Interviewer: This site mixes greasy helical surfaces with charged side chains, so a binder must cover the former without stranding the latter. Our target is a DUF6285 domain-containing protein from an Acidimicrobiaceae bacterium, and our binder is a 93-residue minibinder.

The target sequence is: MSLHEKMDMALPPRGNSPYDAPSAHQLIEAVNLLISEELGGEISPTQKWKLRIASNALGIASREIQNIREDREALRRVLDSLQMETEKDLSEAIRNGAFDDSLEDIHARLVPLVDKKLIVANPSYLIDRNDP

The starting binder is: MLKELLKELLEMEKEAYEILKNIEDFDELLVNIAYINVIVALEGLIREPTPKNIKNFKNAIGLLLDAPEEYREDAKEFEEIYEKVKKDFEENS

Co-folded model of the target and the binder:
């Protein structure tokens, strides 16, 4: 068996066109699985802390790649409803007190965006769904 | 409380961005990522102040404080925010 045959992989579905499989999401998850396996081994407390943060970062990157298109569309819709051009504009308006008399309304409008952000940034923070 | 937490969140986000712009080594990046995780936990808490989200915020602060000593951040400000939120939840539950 040749070396390239040992490394031969089935052609993926066209979900990763124009690139080959594994996709960026799949590559990130593969590396994250390796990091998680190493965390179960004998490593120093400092190395364990660093690997945990790195694994978190890979998870964030992987979920961002899968969700960014939908999440950008959702953000655009909320910004349009508030007559804001950019998220930076919205943040500055909040900081400058433009919504001080309507903070509960702003909170309600932002909840769906926070939900989408939590799915990407740390899904364990979104509702108590898992009690290991 | 909402106004105060939103303003604190926005200041933390601004600070995290300024730190990111000046990061020169990988360990500093890891610390900044842990700091951003605290920001994310605070966002979850602002979205819905539940016992789980209060615990998530405390745990995020603990993870940041577990950084190696040469990178460990002063957590006093975060601890003050945590105590205010915990007290507010206990008084309204």
């Amino acid at each position: 068996m040749s070396l390239h045959e040992k490394m031969d992989m089935a052609l993926p579905p066209r979900g990763n066109s124009p690139y080959d499989a594994p996709s960026a999401h799949q590559l990130i998850e593969a590396v994250n699985l390796l990091i998680s396996e190493e965390l179960g081994g004998e490593i120093s407390p400092t190395q364990k802390w660093k690997l945990r943060i790195a694994s978190n970062a890979l998870g964030i990157a992987s979920r961002e790649i899968q969700n960014i298109r939908e999440d950008r569309e959702a953000l655009r819709r909320v910004l349009d409803s508030l007559q804001m051009e950019t998220e930076k504009d919205l943040s500055e308006a909040i900081r400058n007190g433009a919504f001080d008399d309507s903070l509960e309304d702003i909170h309600a409008r932002l909840v769906p965006l926070v939900d989408k952000k939590l799915i990407v940034a740390n899904p364990s923070y979104l509702i108590d769904r898992n009690d290991p | 409380m909402l106004k105060e937490l939103l303003k604190e969140l926005l200041e933390m986000e601004k600070e995290a961005y300024e730190i990111l712009k000046n990061i020169e080594d990988f360990d500093e990046l890891l610390v900044n990522i842990a700091y951003i995780n605290v920001i994310v936990a605070l966002e979850g808490l602002i979205r819905e102040p539940t016992p789980k989200n209060i615990k998530n915020f405390k745990n995020a602060i603990g993870l940041l404080l577990d950084a190696p000593e040469e990178y460990r951040e002063d957590a006093k400000e975060f601890e003050e925010i945590y105590e205010k939120v915990k007290k507010d939840f206990e008084e309204n539950s």

How does it sit?

Designer: Its first helix lies by target Ile94, Arg95 and Leu103. Its second runs from target Trp49 and Ile53 past Tyr125 to His107, and its third also touches Trp49 and Tyr125. However plausible they seem, all structures and binding effects here are computed, not measured. Each round makes replacements in the reference, the best binder so far.

Interviewer: Are Lys7 to Thr and Leu30 to Phe harmful or helpful to the complex?

Designer: Very harmful, the prediction says, and no reliable pose emerges. Binder Leu30 nestles against target Trp49, Lys50 and Ile53, where a rigid ring may not fit. Binder Lys7 has no steady partner, though its replacement could also contribute.

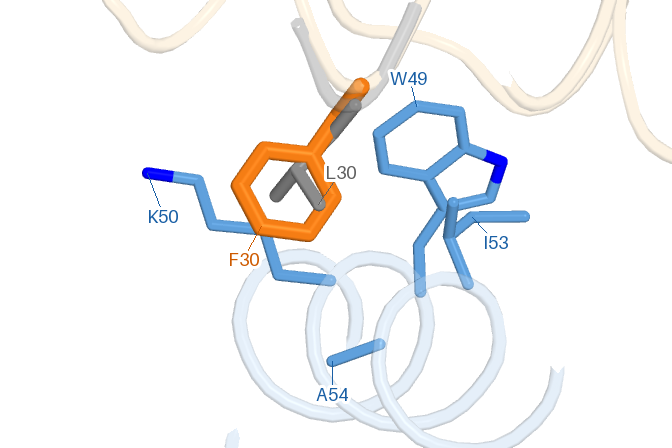
Leu30 to Phe, overlaid on the reference pose by target Trp49, Lys50 and Ile53, with the old side chain gray, the new orange and target residues blue. Throughout, dashed lines are the polar contacts of just the one model drawn; only those that persist from model to model count as bonds in the text.

Interviewer: Could Glu11 to Asp with Asn53 to Ser give a tighter hold?

Designer: Yes, a tighter predicted hold, and this becomes the reference. The shorter Asp11 keeps the salt bridge to target Arg95, while Ser53 gives up a faint touch on target Tyr125. Binder Leu6 now meets target Ile94, and binder Pro68 meets target Thr46. Closer seating may explain the gain, but neither replacement is tested alone.

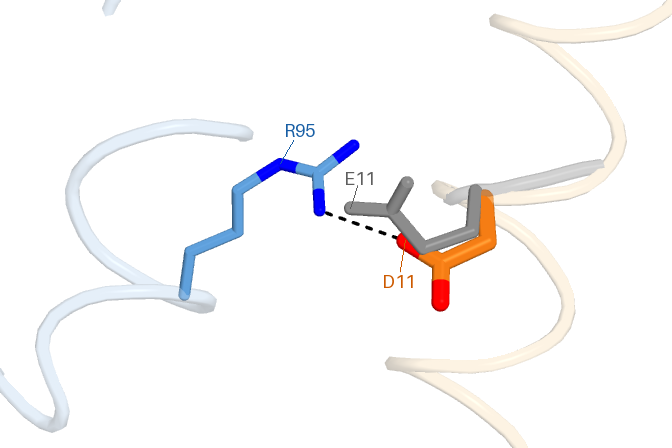
Glu11 to Asp beside target Arg95.

Interviewer: Do Val40 to Gln and Arg47 to Asp push affinity up or down?

Designer: Far down in the prediction, with no dependable placement. Binder Arg47 lies along target Val111 and Val114 and pairs with Asp115, which an aspartate would probably repel. Gln40 also brings a polar group to where valine covers target Ala121 and Tyr125.

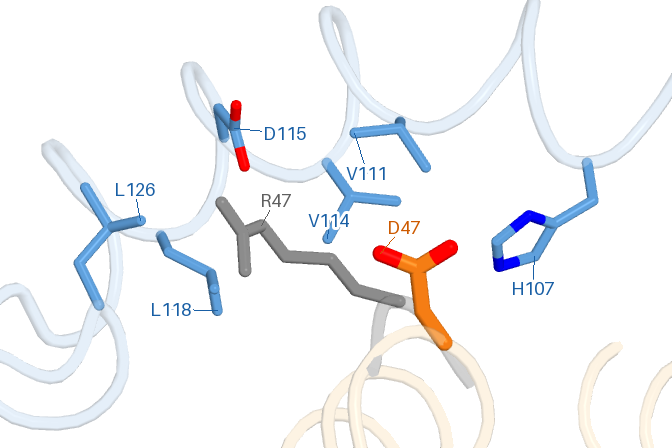
Arg47 to Asp, overlaid on the reference pose near target Val111, Val114 and Asp115.

Interviewer: Would a variant with Ile39 to Glu, Thr50 to Met and Ala60 to Met outcompete the reference?

Designer: No, it is predicted to lose badly, and its pose is uncertain. The original residues only graze target Lys117, Ile127 and Tyr125, respectively, so lost contacts explain little. Added charge or bulk might disturb the binder's own packing.

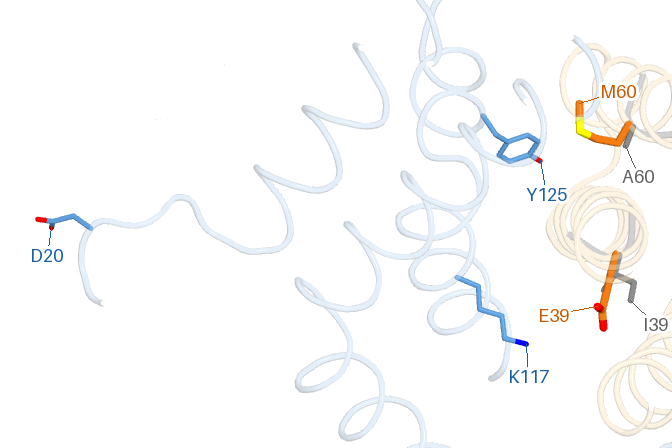
Ile39 to Glu and Ala60 to Met, with target Asp20, Lys117 and Tyr125.

Interviewer: Do Leu20 to Arg and Ile33 to Phe harm or help?

Designer: They do great harm in the model. Phe33 keeps isoleucine's contact with target Ile53 and reaches Ala57, but binder Leu6 comes off target Ile94. Position 20 has no steady target contact either way, so arginine might instead unsettle the binder's fold.

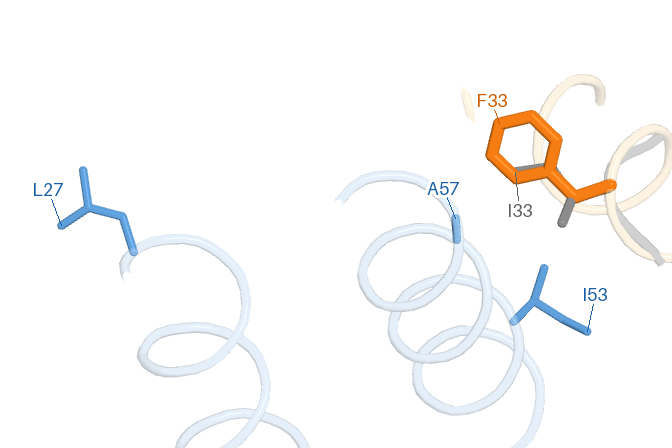
Ile33 to Phe among target Leu27, Ile53 and Ala57.

Interviewer: Might Asp11 to Gln, Glu24 to Asn and Asn37 to Phe tighten the grip?

Designer: No, the predicted grip is much looser. Neutral Gln11 loses the salt bridge to target Arg95. Phe37 trades hydrogen bonds with target Asn122 and Tyr125 for packing on target Ile53, Asn56 and Ile60, which suggests that added hydrophobic contact does not repay these polar losses. Position 24 stays out of contact.

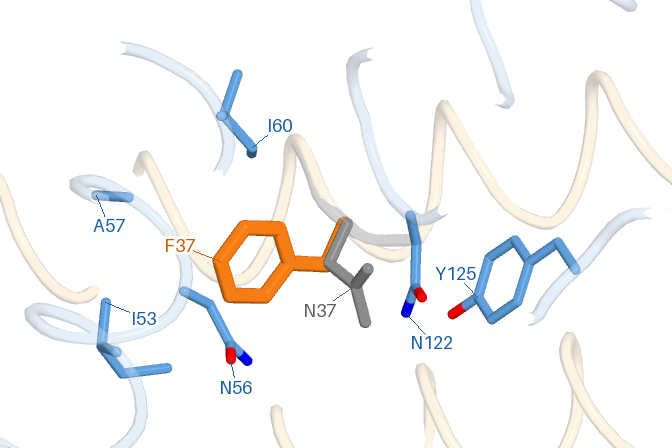
Asn37 to Phe with target Ile53, Asn56, Ile60, Asn122 and Tyr125.

Interviewer: Which way do Lys3 to Asn and Ala34 to Phe move affinity?

Designer: Steeply down, as computed. Asn3 reduces the salt bridge with target Asp100 to a hydrogen bond, though it touches target Leu103. Phe34 adds target Ile53 to alanine's contact with Trp49, but binder Leu30 and Leu63 lose their contacts with that tryptophan. The ring may be displacing its neighbours, despite new contacts from binder Tyr71.

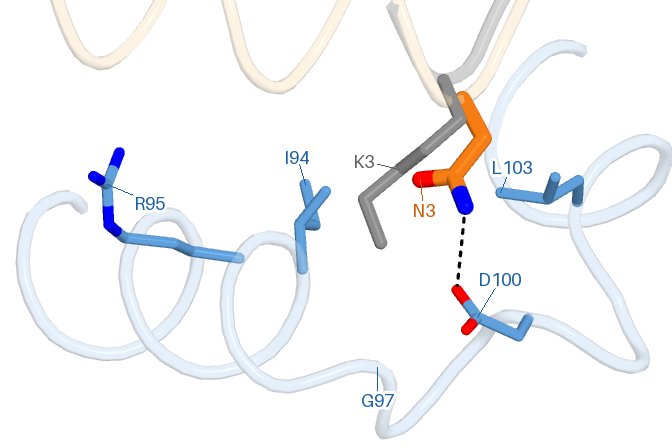
Lys3 to Asn near target Asp100 and Leu103.

Interviewer: Would Leu10 to Ile, Phe26 to Arg and Ile46 to Val together beat the reference?

Designer: No, they are expected to lose by a wide margin. Ile10 still touches target Ser91 and Ile94 but no longer Arg95. Val46 keeps the backbone hydrogen bond to target His107, and position 26 has no steady partner. The pose shifts, parting binder Leu30 from target Trp49 and binder Asn37 from target Asn122, so the damage may be distributed.

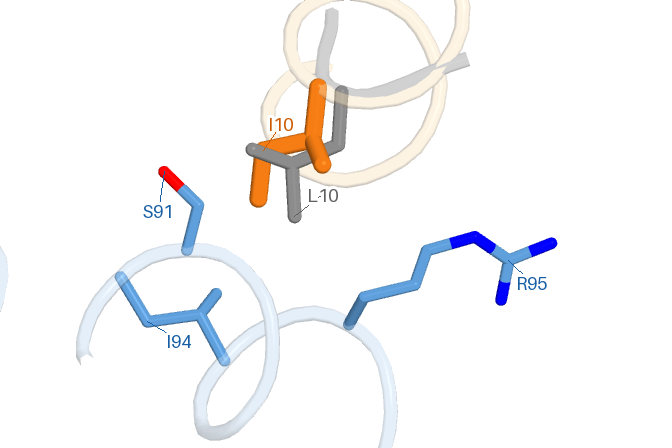
Leu10 to Ile against target Ser91, Ile94 and Arg95.

Interviewer: Are Leu10 to Lys, Glu24 to Gly and Val31 to Ala a help or a hindrance?

Designer: A severe predicted hindrance, leaving no trustworthy pose. Lysine puts a positive charge where leucine covers target Ile94, beside Arg95, which seems a poor match. Binder Val31 only brushes target Trp49, and binder Glu24 has no steady contact.

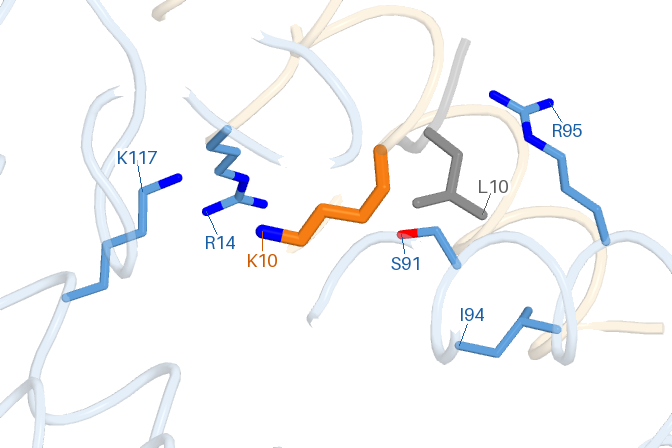
Leu10 to Lys, overlaid on the reference pose by target Ser91, Ile94 and Arg95.

Interviewer: Could Val40 to Ala and Glu43 to Asp strengthen the hold?

Designer: No, the modelled hold stays similar, and the reference is unchanged. Ala40 loses target Ala121 but keeps Tyr125. Asp43 retains the salt bridge to target Lys117 while its packing moves to Val114, and binder Glu13 also pairs with that lysine. Shortening seems tolerable here when the charge pairing survives.

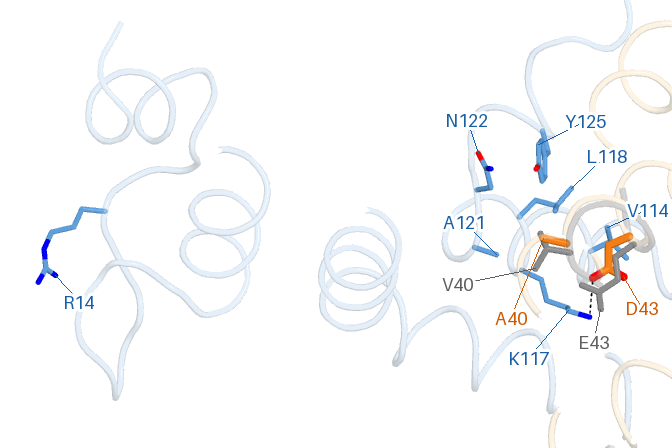
Val40 to Ala and Glu43 to Asp near target Val114, Lys117, Ala121 and Tyr125.

Interviewer: What is your view of Leu30 to Trp, Ile46 to Asn and Asn56 to Met: affinity up or down?

Designer: Sharply down by prediction, with no credible pose. A large ring again replaces the leucine by target Trp49 and Ile53, so crowding is a reasonable suspicion. But the other replacements alter residues that touch target His107 and Tyr125, and may share the blame.

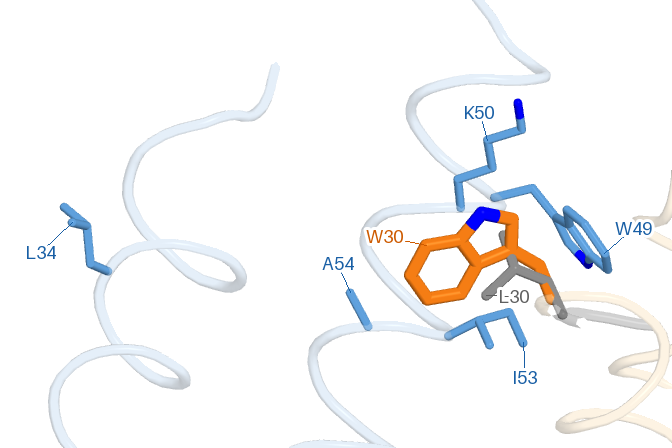
Leu30 to Trp among target Trp49, Lys50 and Ile53.

Interviewer: Would Leu10 to Glu with Glu13 to Leu win out over the reference?

Designer: No, it would be expected to lose heavily, and the model cannot place it reliably. An acid near target Arg95 sounds attractive, but it removes leucine's nonpolar cover from target Ile94. With isoleucine and lysine also in losing variants, both shape and greasiness may matter at position 10. Binder Glu13 has only a marginal contact with target Lys117.

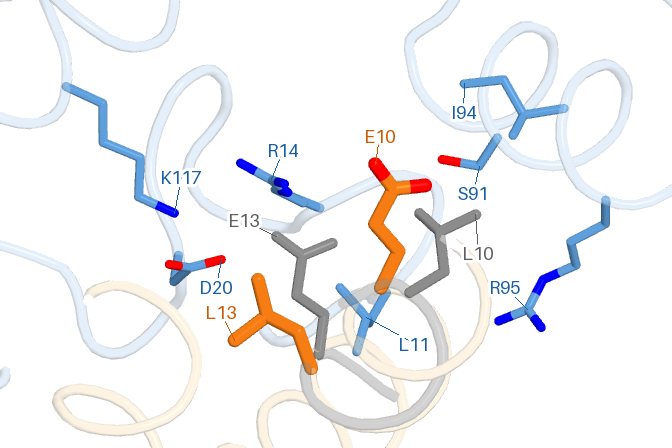
Leu10 to Glu and Glu13 to Leu, overlaid on the reference pose near target Ile94, Arg95 and Lys117.

Interviewer: Is Lys21 to Glu with Asn22 to Ala good or bad for the complex?

Designer: Bad, according to the prediction. Neither position, late in the binder's first helix, steadily touches the target before or after, so the contacts do not explain it.

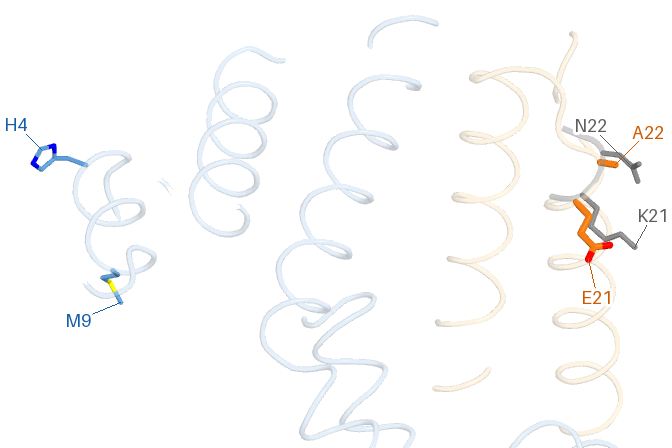
Lys21 to Glu and Asn22 to Ala, with target His4 and Met9.

Interviewer: Could Lys21 to Glu give a firmer hold alongside Ile23 to Glu?

Designer: No, a far weaker one is predicted. Neither position makes steady target contact. Some contacts appear elsewhere, but binder Asn37 loses its hydrogen bond to target Asn122. Charging a hydrophobic loop residue might disturb how the helices sit, though that is conjecture.

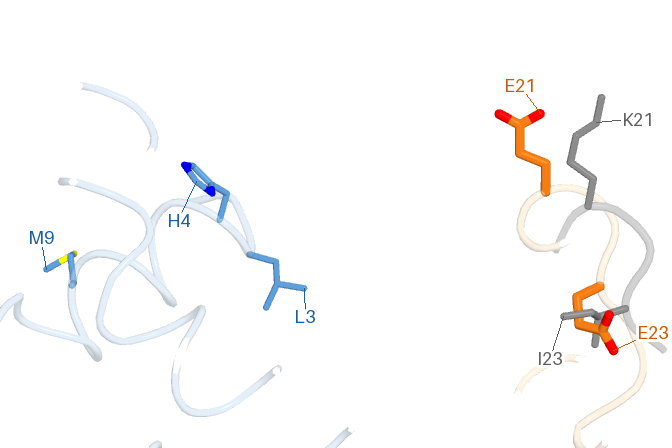
Lys21 to Glu and Ile23 to Glu, with target Leu3, His4 and Met9.

Interviewer: Do Lys14 to Glu, Asn37 to Asp and Gly44 to Ala raise or lower affinity?

Designer: They raise predicted affinity, and all are carried into the new reference. Glu14 forms a salt bridge with target Arg95, where lysine had no steady contact. Asp37 keeps the hydrogen bonds to target Asn122 and Tyr125. Ala44 rests its methyl on target Leu118, which glycine scarcely reached, and alanine generally steadies a helix. Each is chemically sensible, but the credit cannot be divided.

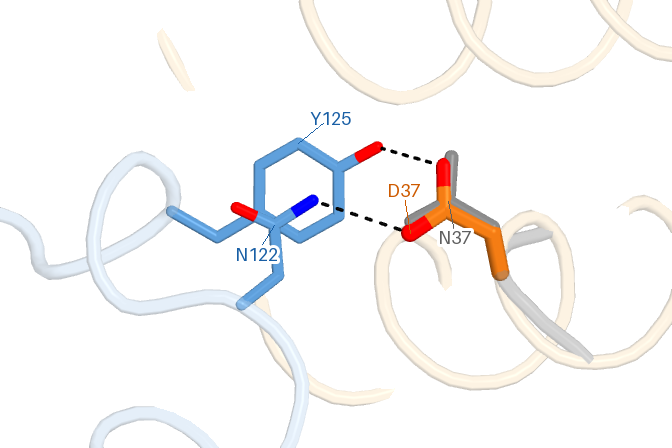
Asn37 to Asp beside target Asn122 and Tyr125.

Interviewer: Would a binder with Ala67 to Val and Pro68 to Leu outcompete this reference?

Designer: No, it falls far behind in the prediction. Both original loop residues lean on target Trp49. Val67 still does, but Leu68 does not, and binder Leu63 loses its backbone hydrogen bond to that tryptophan. Binder Ile33 also leaves target Ile53. Proline's rigid ring may help shape the loop around the indole.

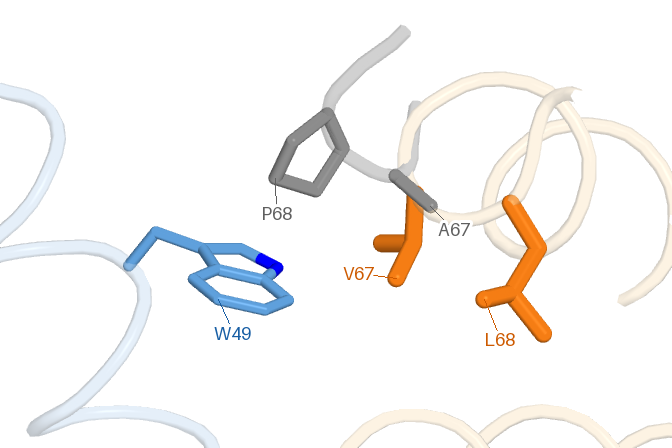
Pro68 to Leu and Ala67 to Val beside target Trp49.

Interviewer: Are Asp37 to Asn, Asn56 to Arg and Pro68 to Ile harmful or helpful?

Designer: Strongly harmful, as modelled. Arg56 stays on target Tyr125 and adds bonds to target Asp128 and the Ser124 backbone. But the pose shifts, Ile68 leaves target Trp49, and Asn37 loses target Asn122 and Tyr125. Asparagine made those bonds in earlier references, so I suspect the shift more than the amide.

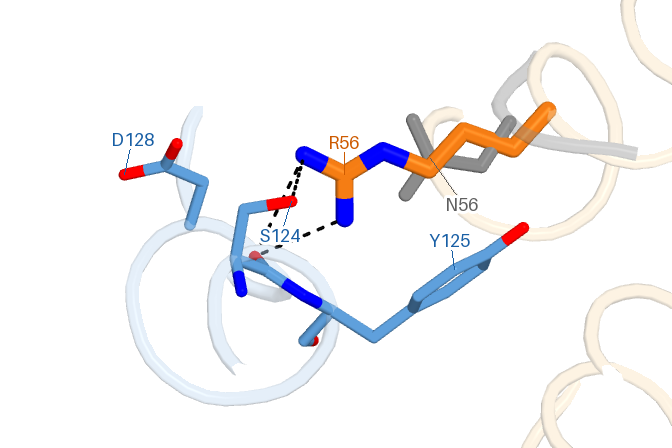
Asn56 to Arg with target Ser124, Tyr125 and Asp128.

Interviewer: Could Val40 to Phe, Arg47 to Lys and Asn56 to Met make the binder hold more tightly?

Designer: No, much more loosely, the model suggests. Lys47 preserves the salt bridge to target Asp115, while Phe40 and Met56 extend their packing to target Lys117 and Ser124, respectively. Yet binder Asp37 loses its bond to target Asn122 and its packing on Tyr125. The extra bulk may prop that region apart.

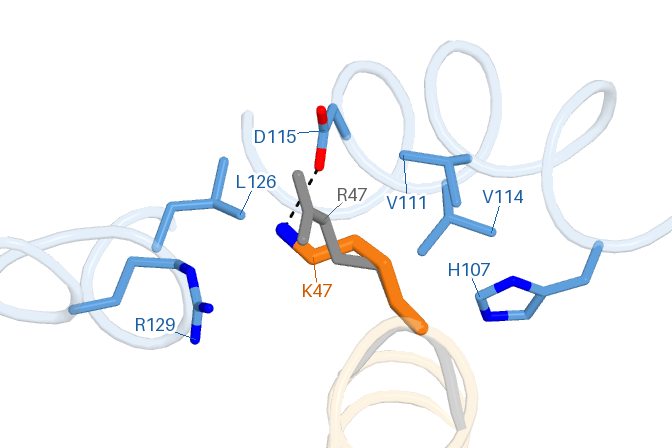
Arg47 to Lys near target His107, Val111, Val114 and Asp115.

Interviewer: Do Lys3 to Leu, Asp27 to Glu and Arg47 to Tyr send affinity up or down?

Designer: A long way down, by prediction. Glu27 keeps the salt bridge to target Lys50, but Leu3 and Tyr47 give up those to target Asp100 and Asp115. Tyrosine gains packing on target His107 and Leu110, while binder Leu2 loses target Leu103 and His107. Binder Lys7 takes over the pairing with target Asp100, apparently without making up the loss.

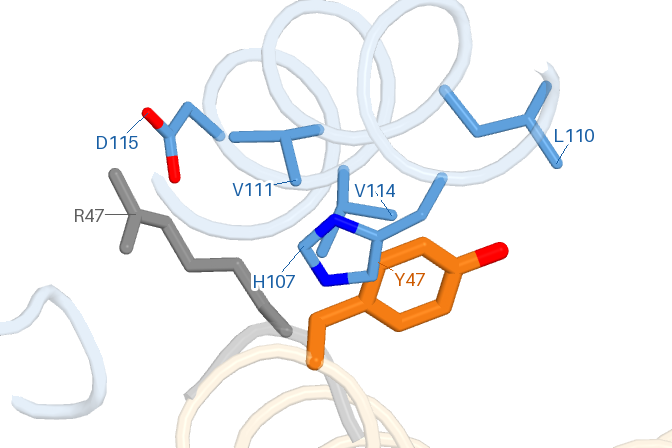
Arg47 to Tyr among target His107, Leu110, Val111, Val114 and Asp115.

Interviewer: Which design comes out best overall?

Designer: The one carrying Glu11 to Asp, Asn53 to Ser, Lys14 to Glu, Asn37 to Asp and Gly44 to Ala. It is predicted to be far better than the start, with a confidently modelled interface.

Its sequence is: MLKELLKELLDMEEEAYEILKNIEDFDELLVNIAYIDVIVALEALIREPTPKSIKNFKNAIGLLLDAPEEYREDAKEFEEIYEKVKKDFEENS

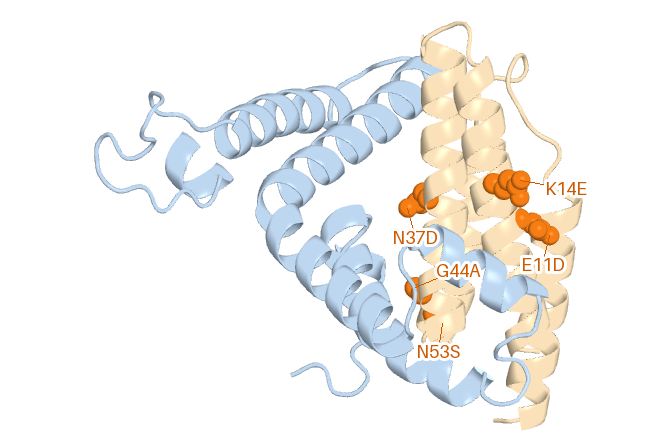
The whole final complex, with the target pale blue, the binder pale orange and side chains that differ from the start as orange spheres.

Interviewer: So what does this target want from a binder?

Designer: The predictions favor modest, well-fitted nonpolar side chains: binder Leu10 on target Ile94, Leu30 and Ile33 on target Ile53, and Ala67 and Pro68 against target Trp49. They favor valine or alanine at binder position 40 by target Tyr125, and Ala44 on target Leu118.

Around that packing, they favor matched charges: acids at binder positions 11 and 14 for target Arg95, at 27 for target Lys50 and at 43 for target Lys117, with binder Lys3 and Arg47 facing target Asp100 and Asp115. Binder position 37 suits a short polar side chain, such as aspartate, that bonds to target Asn122 and Tyr125.

Since replacements always come in groups, these single-position preferences are inferences. Still, the predictions argue against new aromatic rings along the binder's second helix, charge at position 10, trading salt bridges for packing, and assuming that residues outside the interface are free to change.